How can a helical binder grip a surface where nonpolar side chains are interleaved with arginines, small polar residues and acids? That was the problem posed by this mostly helical site on a four-helix bundle copper-binding protein from Flavobacteriaceae: covering its hydrophobic patches also meant accommodating groups that prefer water.

Target sequence: MKRKNLIQTLYDCAAHCLNCADKCLTEENLSDMINCIRLDRICASTCIAAANALSVDCPKEDVEKLIAYCEEICSKCGEECAQHENEHCFECAKACKNCAEECSKF

Starting design, a 91-residue minibinder: SLKELEEQAKKLKAALKAVRKQMDGDFEKGFKKYVDKNKSLSKEEKKKQKKAIDEQENPMMKDLRELRKLLRAALKAVKKRIKEEKKKAKQ

Predicted complex (target, then binder):
């Protein structure tokens, strides 16, 4: 079921974002990673909220707005993470790009 | 089911609380503590990073306000559904 696939993609993206934020906290120059951490946390919160809304019978208009916002935030997070050479940033960027693409198909 | 709806409401409330903490700067306060715990940094490196953290604005405040708005709407919808399910259970 395609809605189920989007829900799983959203939770997977949130997990990658949370892992990335946690790993960025251990970097030698934390101040360089602050924006990545901020976007990771916003992206994770947005993805979790979207997945939760898709899992229940919320009004279509509210779900659509949240998914559209999720696409935007995942794109921003992916772009930020891609600017860093760290392995966890690379993996997060991939997850965010995939999530934004799946959100766009909603 | 009512149980599923109540669980989703809890998750949405938690997400809303996390967004509010980011807006209030609670997560920002943790950055300095983490810098202080980093044993691989010299005293001077710690001071430099804490200053850099203080000088960075949170450019995500607009995004946080929009997310808060969307989460409030989603939570309202779930609460409405919960009220409707409780009404059915009384019948």
């Amino acid at each position: 079921m395609k809605r189920k696939n989007l829900i799983q993609t959203l939770y997977d993206c949130a997990a990658h974002c949370l892992n990335c934020a946690d790993k960025c906290l251990t970097e030698e120059n934390l101040s360089d990673m602050i924006n990545c951490i901020r976007l990771d946390r916003i992206c994770a919160s947005t993805c979790i909220a979207a997945a939760n809304a898709l899992s229940v019978d919320c009004p279509k208009e509210d779900v659509e707005k949240l998914i559209a916002y999720c696409e935007e935030i995942c794109s921003k997070c992916g772009e930020e993470c891609a600017q860093h050479e760290n392995e966890h940033c690379f993996e997060c960027a991939k997850a965010c790009k995939n999530c934004a693409e799946e959100c766009s198909k909603f | 089911s009512l149980k599923e709806l109540e669980e989703q409401a809890k998750k949405l409330k938690a997400a809303l609380k996390a967004v509010r903490k980011q807006m209030d700067g609670d997560f920002e306060k943790g950055f300095k503590k983490y810098v202080d715990k980093n044993k691989s940094l010299s005293k001077e490196e710690k001071k430099k990073q804490k200053k850099a953290i203080d000088e960075q604005e949170n450019p995500m405040m607009k995004d946080l306000r929009e997310l808060r708005k969307l989460l409030r709407a989603a939570l309202k919808a779930v609460k409405k559904r919960i009220k409707e399910e409780k009404k059915k259970a009384k019948q």

All structures and effects described here came from computation, with no experimental measurement. In the starting model, binder helix 1 lay against target A49, N52 and V56, helix 2 covered the patch around target L25 and I34, and helix 3 ran past target S31, R38, I42 and Y69. Each round mutated the best design so far. Target residues are labelled as such, and all others belong to the binder.

## Round 1: Q8A/A52K/M60L

Q8A/A52K/M60L was predicted to stabilize the complex and was carried forward. A8 kept the glutamine's contact with target V56 but gave up target N52. Where A52 had only grazed target S31, the lysine rested against it and formed a salt bridge with target D32. L60 retained the methionine's packing against target L39 and I42 and added target R38, while the unchanged Q49 gained a hydrogen bond to the backbone of target S31. Either the charge pair or the extra packing could have helped.

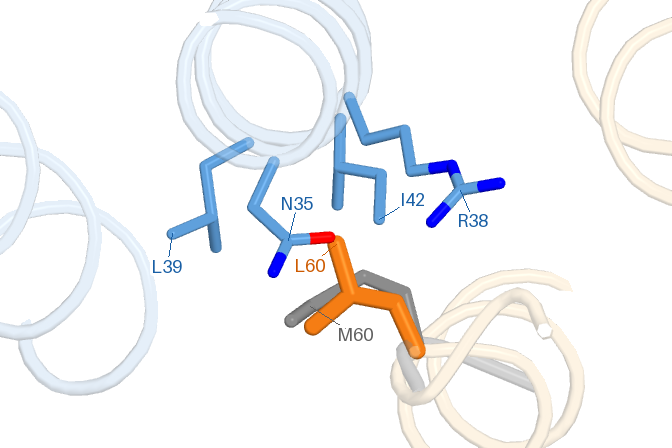
M60L beside target N35, R38, L39 and I42, with the old side chain gray, the new one orange and target residues blue. Here and below, any dashes link polar atoms that lie close in one sampled model; the text counts only contacts that most of the models share.

## Round 2: A8R/L64F/L70A/R81Q

A8R/L64F/L70A/R81Q was predicted to destabilize the complex greatly and was discarded. The variant could not be placed reliably, leaving its contacts unknown. Previously, A8 had touched target V56, L64 had met target I42, L70 had lain against target K65, L66 and Y69, and R81 had hydrogen-bonded to the backbone of target V56 and D57. Crowding and lost contacts were both plausible causes.

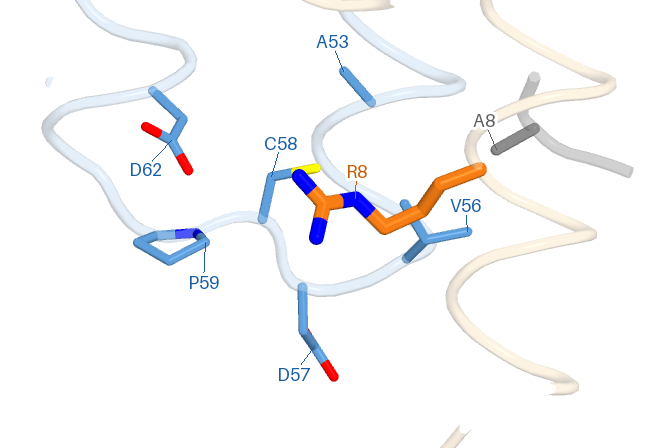
A8R laid onto the earlier design's pose, near target A53, V56, D57 and P59.

## Round 3: S40T/E57R/L71H

Together, S40T/E57R/L71H were predicted to destabilize the complex, so none was kept. H71 gained hydrogen bonds to target S45 and closer contact with target A49. However, T40 lost the loop serine's hydrogen bond to target E28, and R57 lost the backbone hydrogen bond from E57 to target R38. Q49 also let go of the backbone of target E28 and L30. These losses apparently outweighed the histidine's gains.

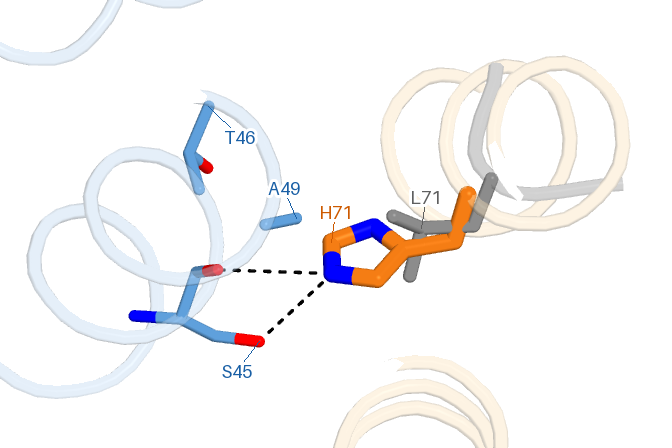
L71H with target S45, T46 and A49.

## Round 4: Q22N/L41A/Q56E/E57L

A large destabilization was predicted for Q22N/L41A/Q56E/E57L, which was dropped. No dependable arrangement emerged. In the parent, Q22 had touched target R41, L41 had touched target E28, and E57 had bonded through its backbone to target R38. Q56 had hydrogen-bonded to the backbone of target S31, and glutamate lacks glutamine's donor group, which offered one possible explanation.

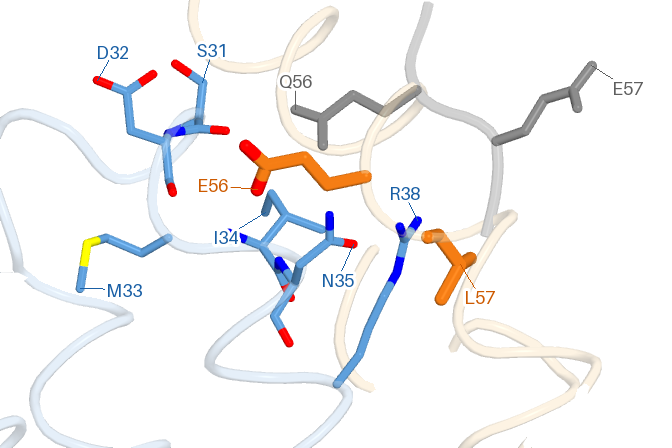
Q56E and E57L laid onto the earlier design's pose, near target S31, D32, I34 and R38.

## Round 5: L12F/E28F/L70A

L12F/E28F/L70A was predicted to destabilize the complex severely and was set aside. Its binding geometry was uncertain. The mutations enlarged the residue facing target A49, removed the acid paired with target R38, and shortened the leucine against target K65, L66 and Y69. Any of these could have contributed.

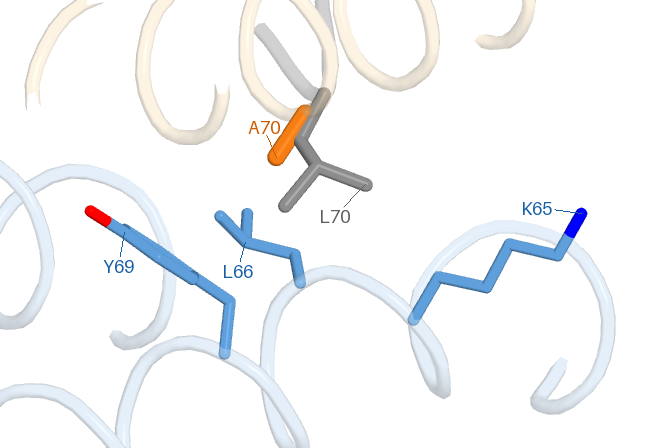
L70A with target K65, L66 and Y69.

## Round 6: N58R

On its own, N58R was predicted to destabilize the complex, and the asparagine stayed. N58 in helix 3 had rested against target R38, whereas the arginine found no lasting partner. Farther away, Q49 lost its hydrogen bonds to the backbone of target E28 and L30. A long cation may have fitted poorly beside another arginine and shifted the binder.

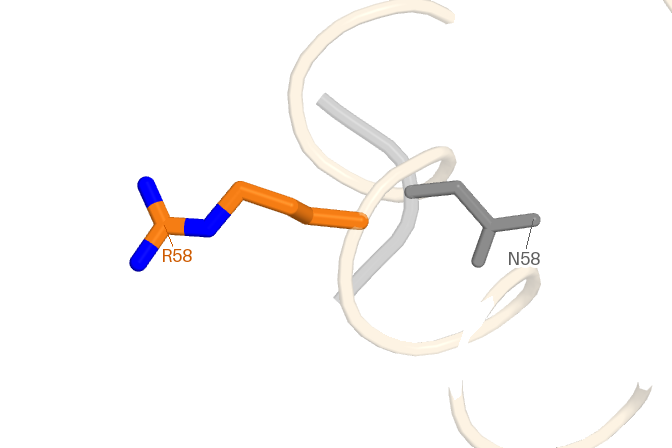
N58R with the old binder laid onto the new pose and no target residue close enough to draw.

## Round 7: L12I/E28T/V35F/L70F

The combination L12I/E28T/V35F/L70F was predicted to be strongly destabilizing and went no further. Without a trustworthy model, only the old contacts offered clues. Threonine could not reproduce the salt bridge from E28 to target R38, and isoleucine changed the branching beside target A49. The phenylalanines may have been too bulky where V35 had met target L30 and L70 had met target L66 and its neighbours.

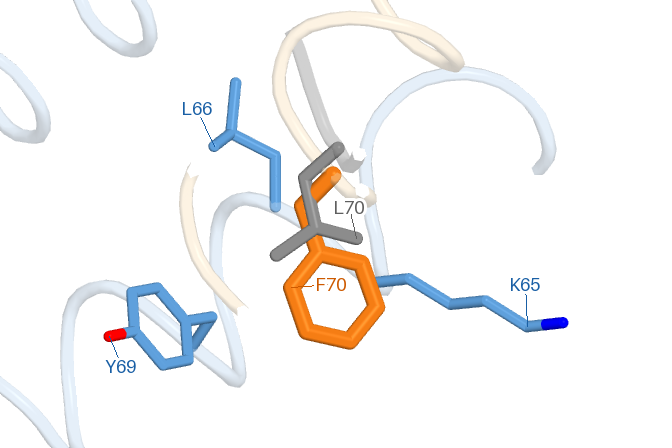
L70F with target K65, L66 and Y69.

## Round 8: L64F

L64F was predicted to leave the stability of the complex essentially unchanged, so leucine was retained. Both side chains reached target I42 from helix 3. L67 gained contact with that isoleucine while L60 lost it, suggesting that packing was merely redistributed. This tolerance also made L64F unlikely to have been the sole problem in round 2.

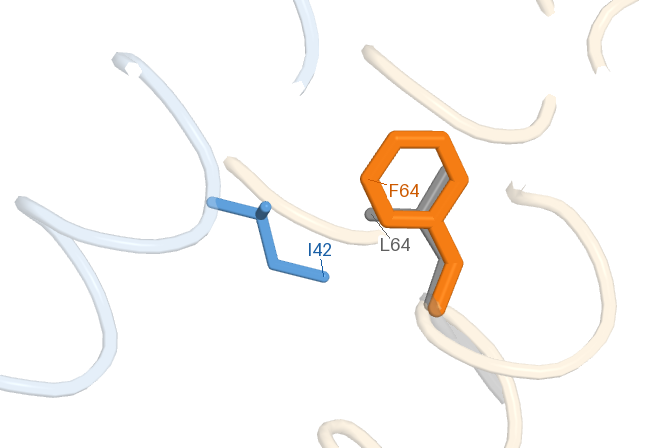
L64F with target I42.

## Round 9: V35W/N58Y/D63F/A77R

With V35W/N58Y/D63F/A77R, the complex was predicted to be far less stable, and the set was rejected. The variant had no reliable placement. D63 had hydrogen-bonded to target Y69 and formed a salt bridge with target K76, though it also sat near the like charge of target E72. Phenylalanine would remove that attraction along with the repulsion. The other mutations added bulk where V35, N58 and A77 had met target L30, R38 and D62, respectively.

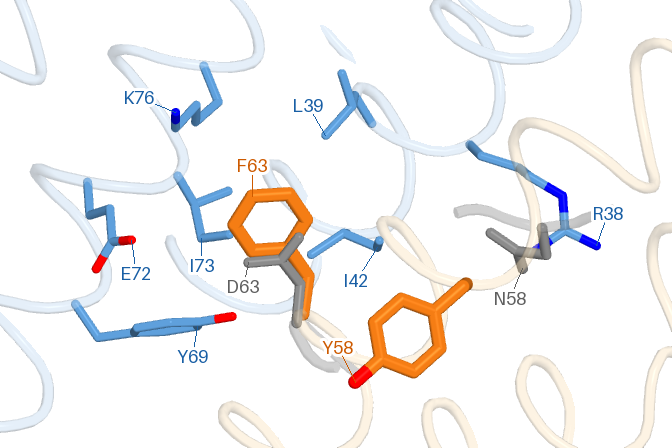
D63F and N58Y with target R38, I42, Y69, E72 and K76.

## Round 10: N58D

N58D was predicted to destabilize the complex and was not adopted. Although an acid might seem a natural partner for target R38, D58 held no steady contact. The backbone hydrogen bond from E57 to target R38 also disappeared, as did the contact between F27 and target R41. Since both charges had fared worse here, the neutral amide's fit probably mattered more than simple electrostatics.

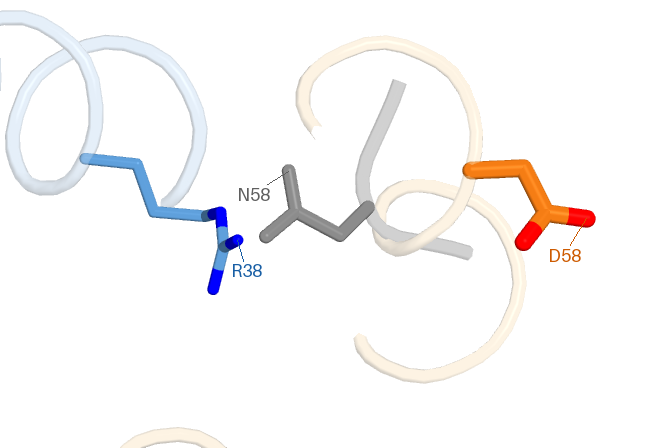
N58D with target R38.

## Round 11: A15N/F27L/Q49I/P59K

A15N/F27L/Q49I/P59K was predicted to stabilize the complex greatly and became the best design so far. Unlike the unengaged alanine, N15 packed against target A49 and hydrogen-bonded to target N52. Elsewhere on helix 1, L12 gained contact with target N52 and A53, and Q22 bonded to target S45. L27 still met target R41, while I49 stayed against target S31 without the glutamine's hydrogen bonds to the target backbone.

K59 lay along target R38 despite their like charges, and replacing proline may have steadied helix 3. The salt bridges from E28 to target R38 and from K52 to target D32 were lost. Closer engagement of helix 1 plausibly helped compensate, but the gain belonged to the whole set.

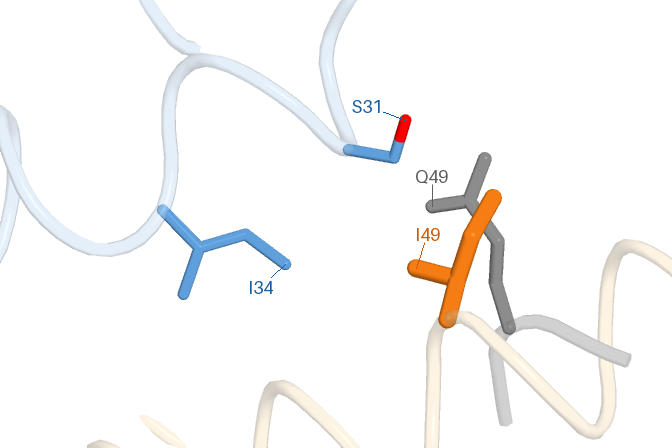
Q49I near target S31 and I34, with the old binder laid onto the new pose.

## Round 12: F31L

The single mutation F31L was predicted to stabilize the complex and was kept. On helix 2, the phenylalanine had packed against target L25, I34 and I37, whereas leucine only brushed those residues and target L30. The thinner contacts did not explain the improvement.

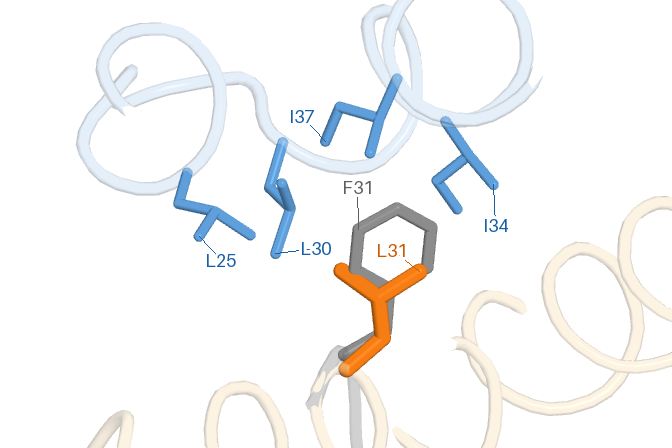
F31L with target L25, L30, I34 and I37.

## Round 13: I49L/L64N/L67S

I49L/L64N/L67S was predicted to destabilize the complex sharply and was abandoned. L49 added contact with target I34, but N64 scarcely reached target I42, and S67 gave up the leucine's packing against target I42, S45 and T46. Putting small polar groups over this largely nonpolar patch was the likeliest cause, although neither substitution was tested alone.

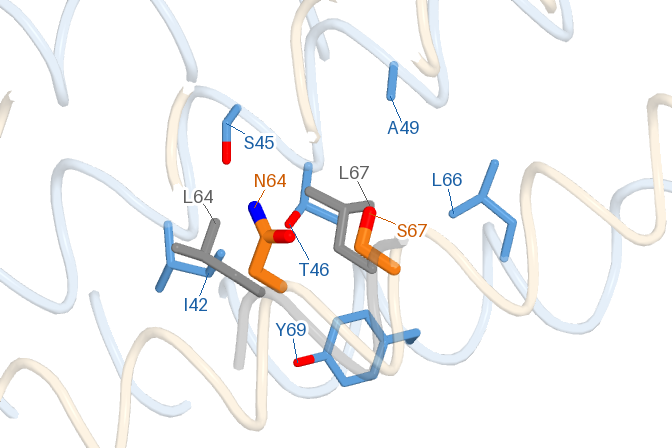
L67S and L64N with target I42, S45, T46, L66 and Y69.

## Round 14: A73K

A73K was predicted neither to stabilize nor to destabilize the complex appreciably, and alanine remained. A73 on helix 3 had made no consistent contact, and the lysine merely brought its charge near target K65. Flexible side chains at the edge of the site could presumably tolerate that proximity.

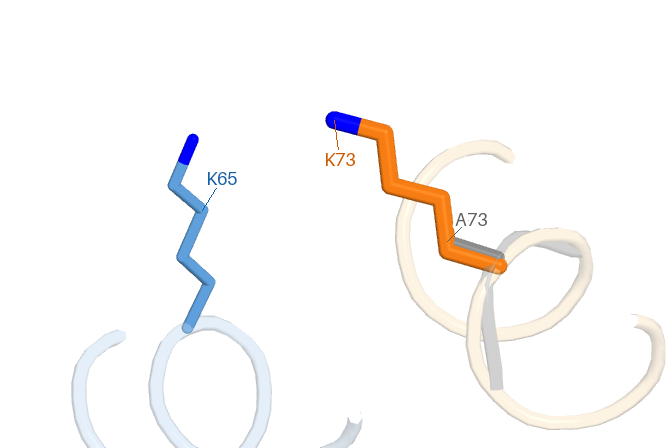
A73K with target K65.

## Round 15: N15S

For N15S, the prediction was a destabilized complex, so N15 was retained. Serine still touched target A49 but lost the hydrogen bond to target N52, and L12 also lost contact with that asparagine. The hydroxyl was probably too short to replace the amide, which supported a role for N15 in the gain of round 11.

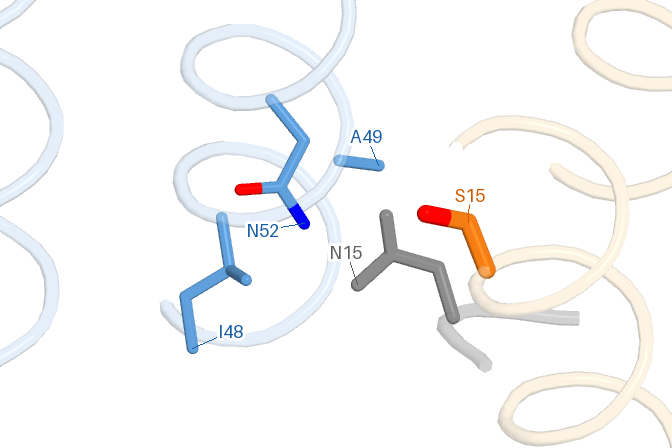
N15S with target I48, A49 and N52.

## Round 16: L70V

L70V was predicted to destabilize the complex and was not carried forward. Valine met the same target residues, K65, L66 and Y69, so its partners alone did not explain the result. Elsewhere some contacts formed, while L12 lost its packing against target N52 and Q56 against target R38. Valine's shorter reach or lower helix propensity may have altered how the binder sat.

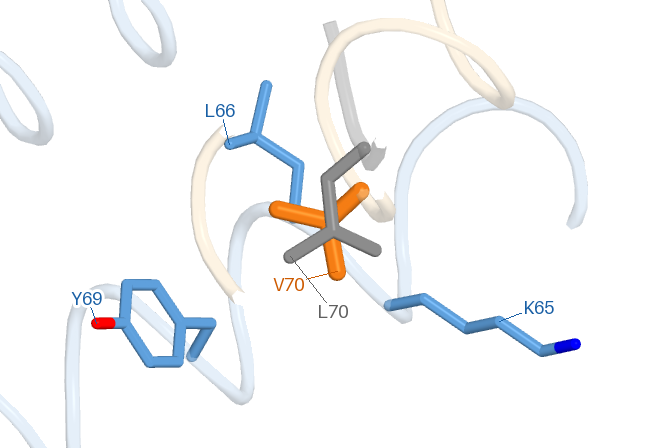
L70V with target K65, L66 and Y69.

## The resulting design

The best design overall came from round 12 and carried Q8A/A15N/F27L/F31L/Q49I/A52K/P59K/M60L. Its interface was modelled with confidence, and its complex was predicted to be far more stable than the starting one.

Final sequence: SLKELEEAAKKLKANLKAVRKQMDGDLEKGLKKYVDKNKSLSKEEKKKIKKKIDEQENKLMKDLRELRKLLRAALKAVKKRIKEEKKKAKQ

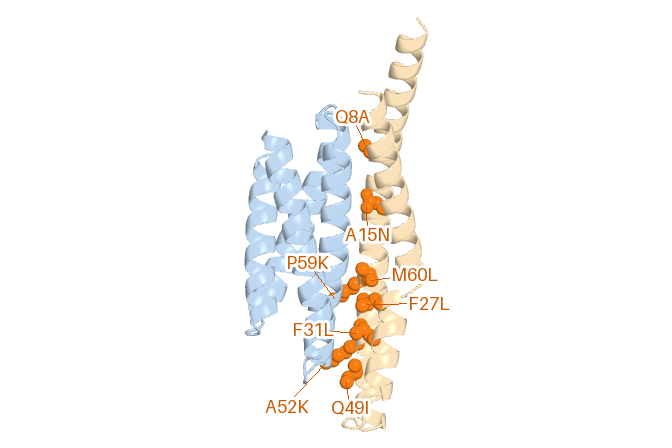
The whole final complex, with the target pale blue, the binder pale orange and side chains that differ from the start as orange spheres.

The predictions favored a nonpolar stripe on helix 3, with L64 and L67 over target I42 and T46, and L70 against target K65, L66 and Y69. Position 64 tolerated phenylalanine, but every variant that replaced L70 fared worse. On helix 1, they favored an amide at position 15 that could reach target N52. Alongside it, L5, A8 and L12 covered target V56 and A53, and Q22 hydrogen-bonded to target S45.

Around target R38, the final model combined a hydrogen bond from Q56, a salt bridge from D63 and packing from L27, K59 and L60. Leucine was preferred to phenylalanine at position 31. The predictions argued against a charge at position 58, shorter side chains at 15 or 70 and, less certainly because other mutations accompanied them, small polar residues at 64 and 67.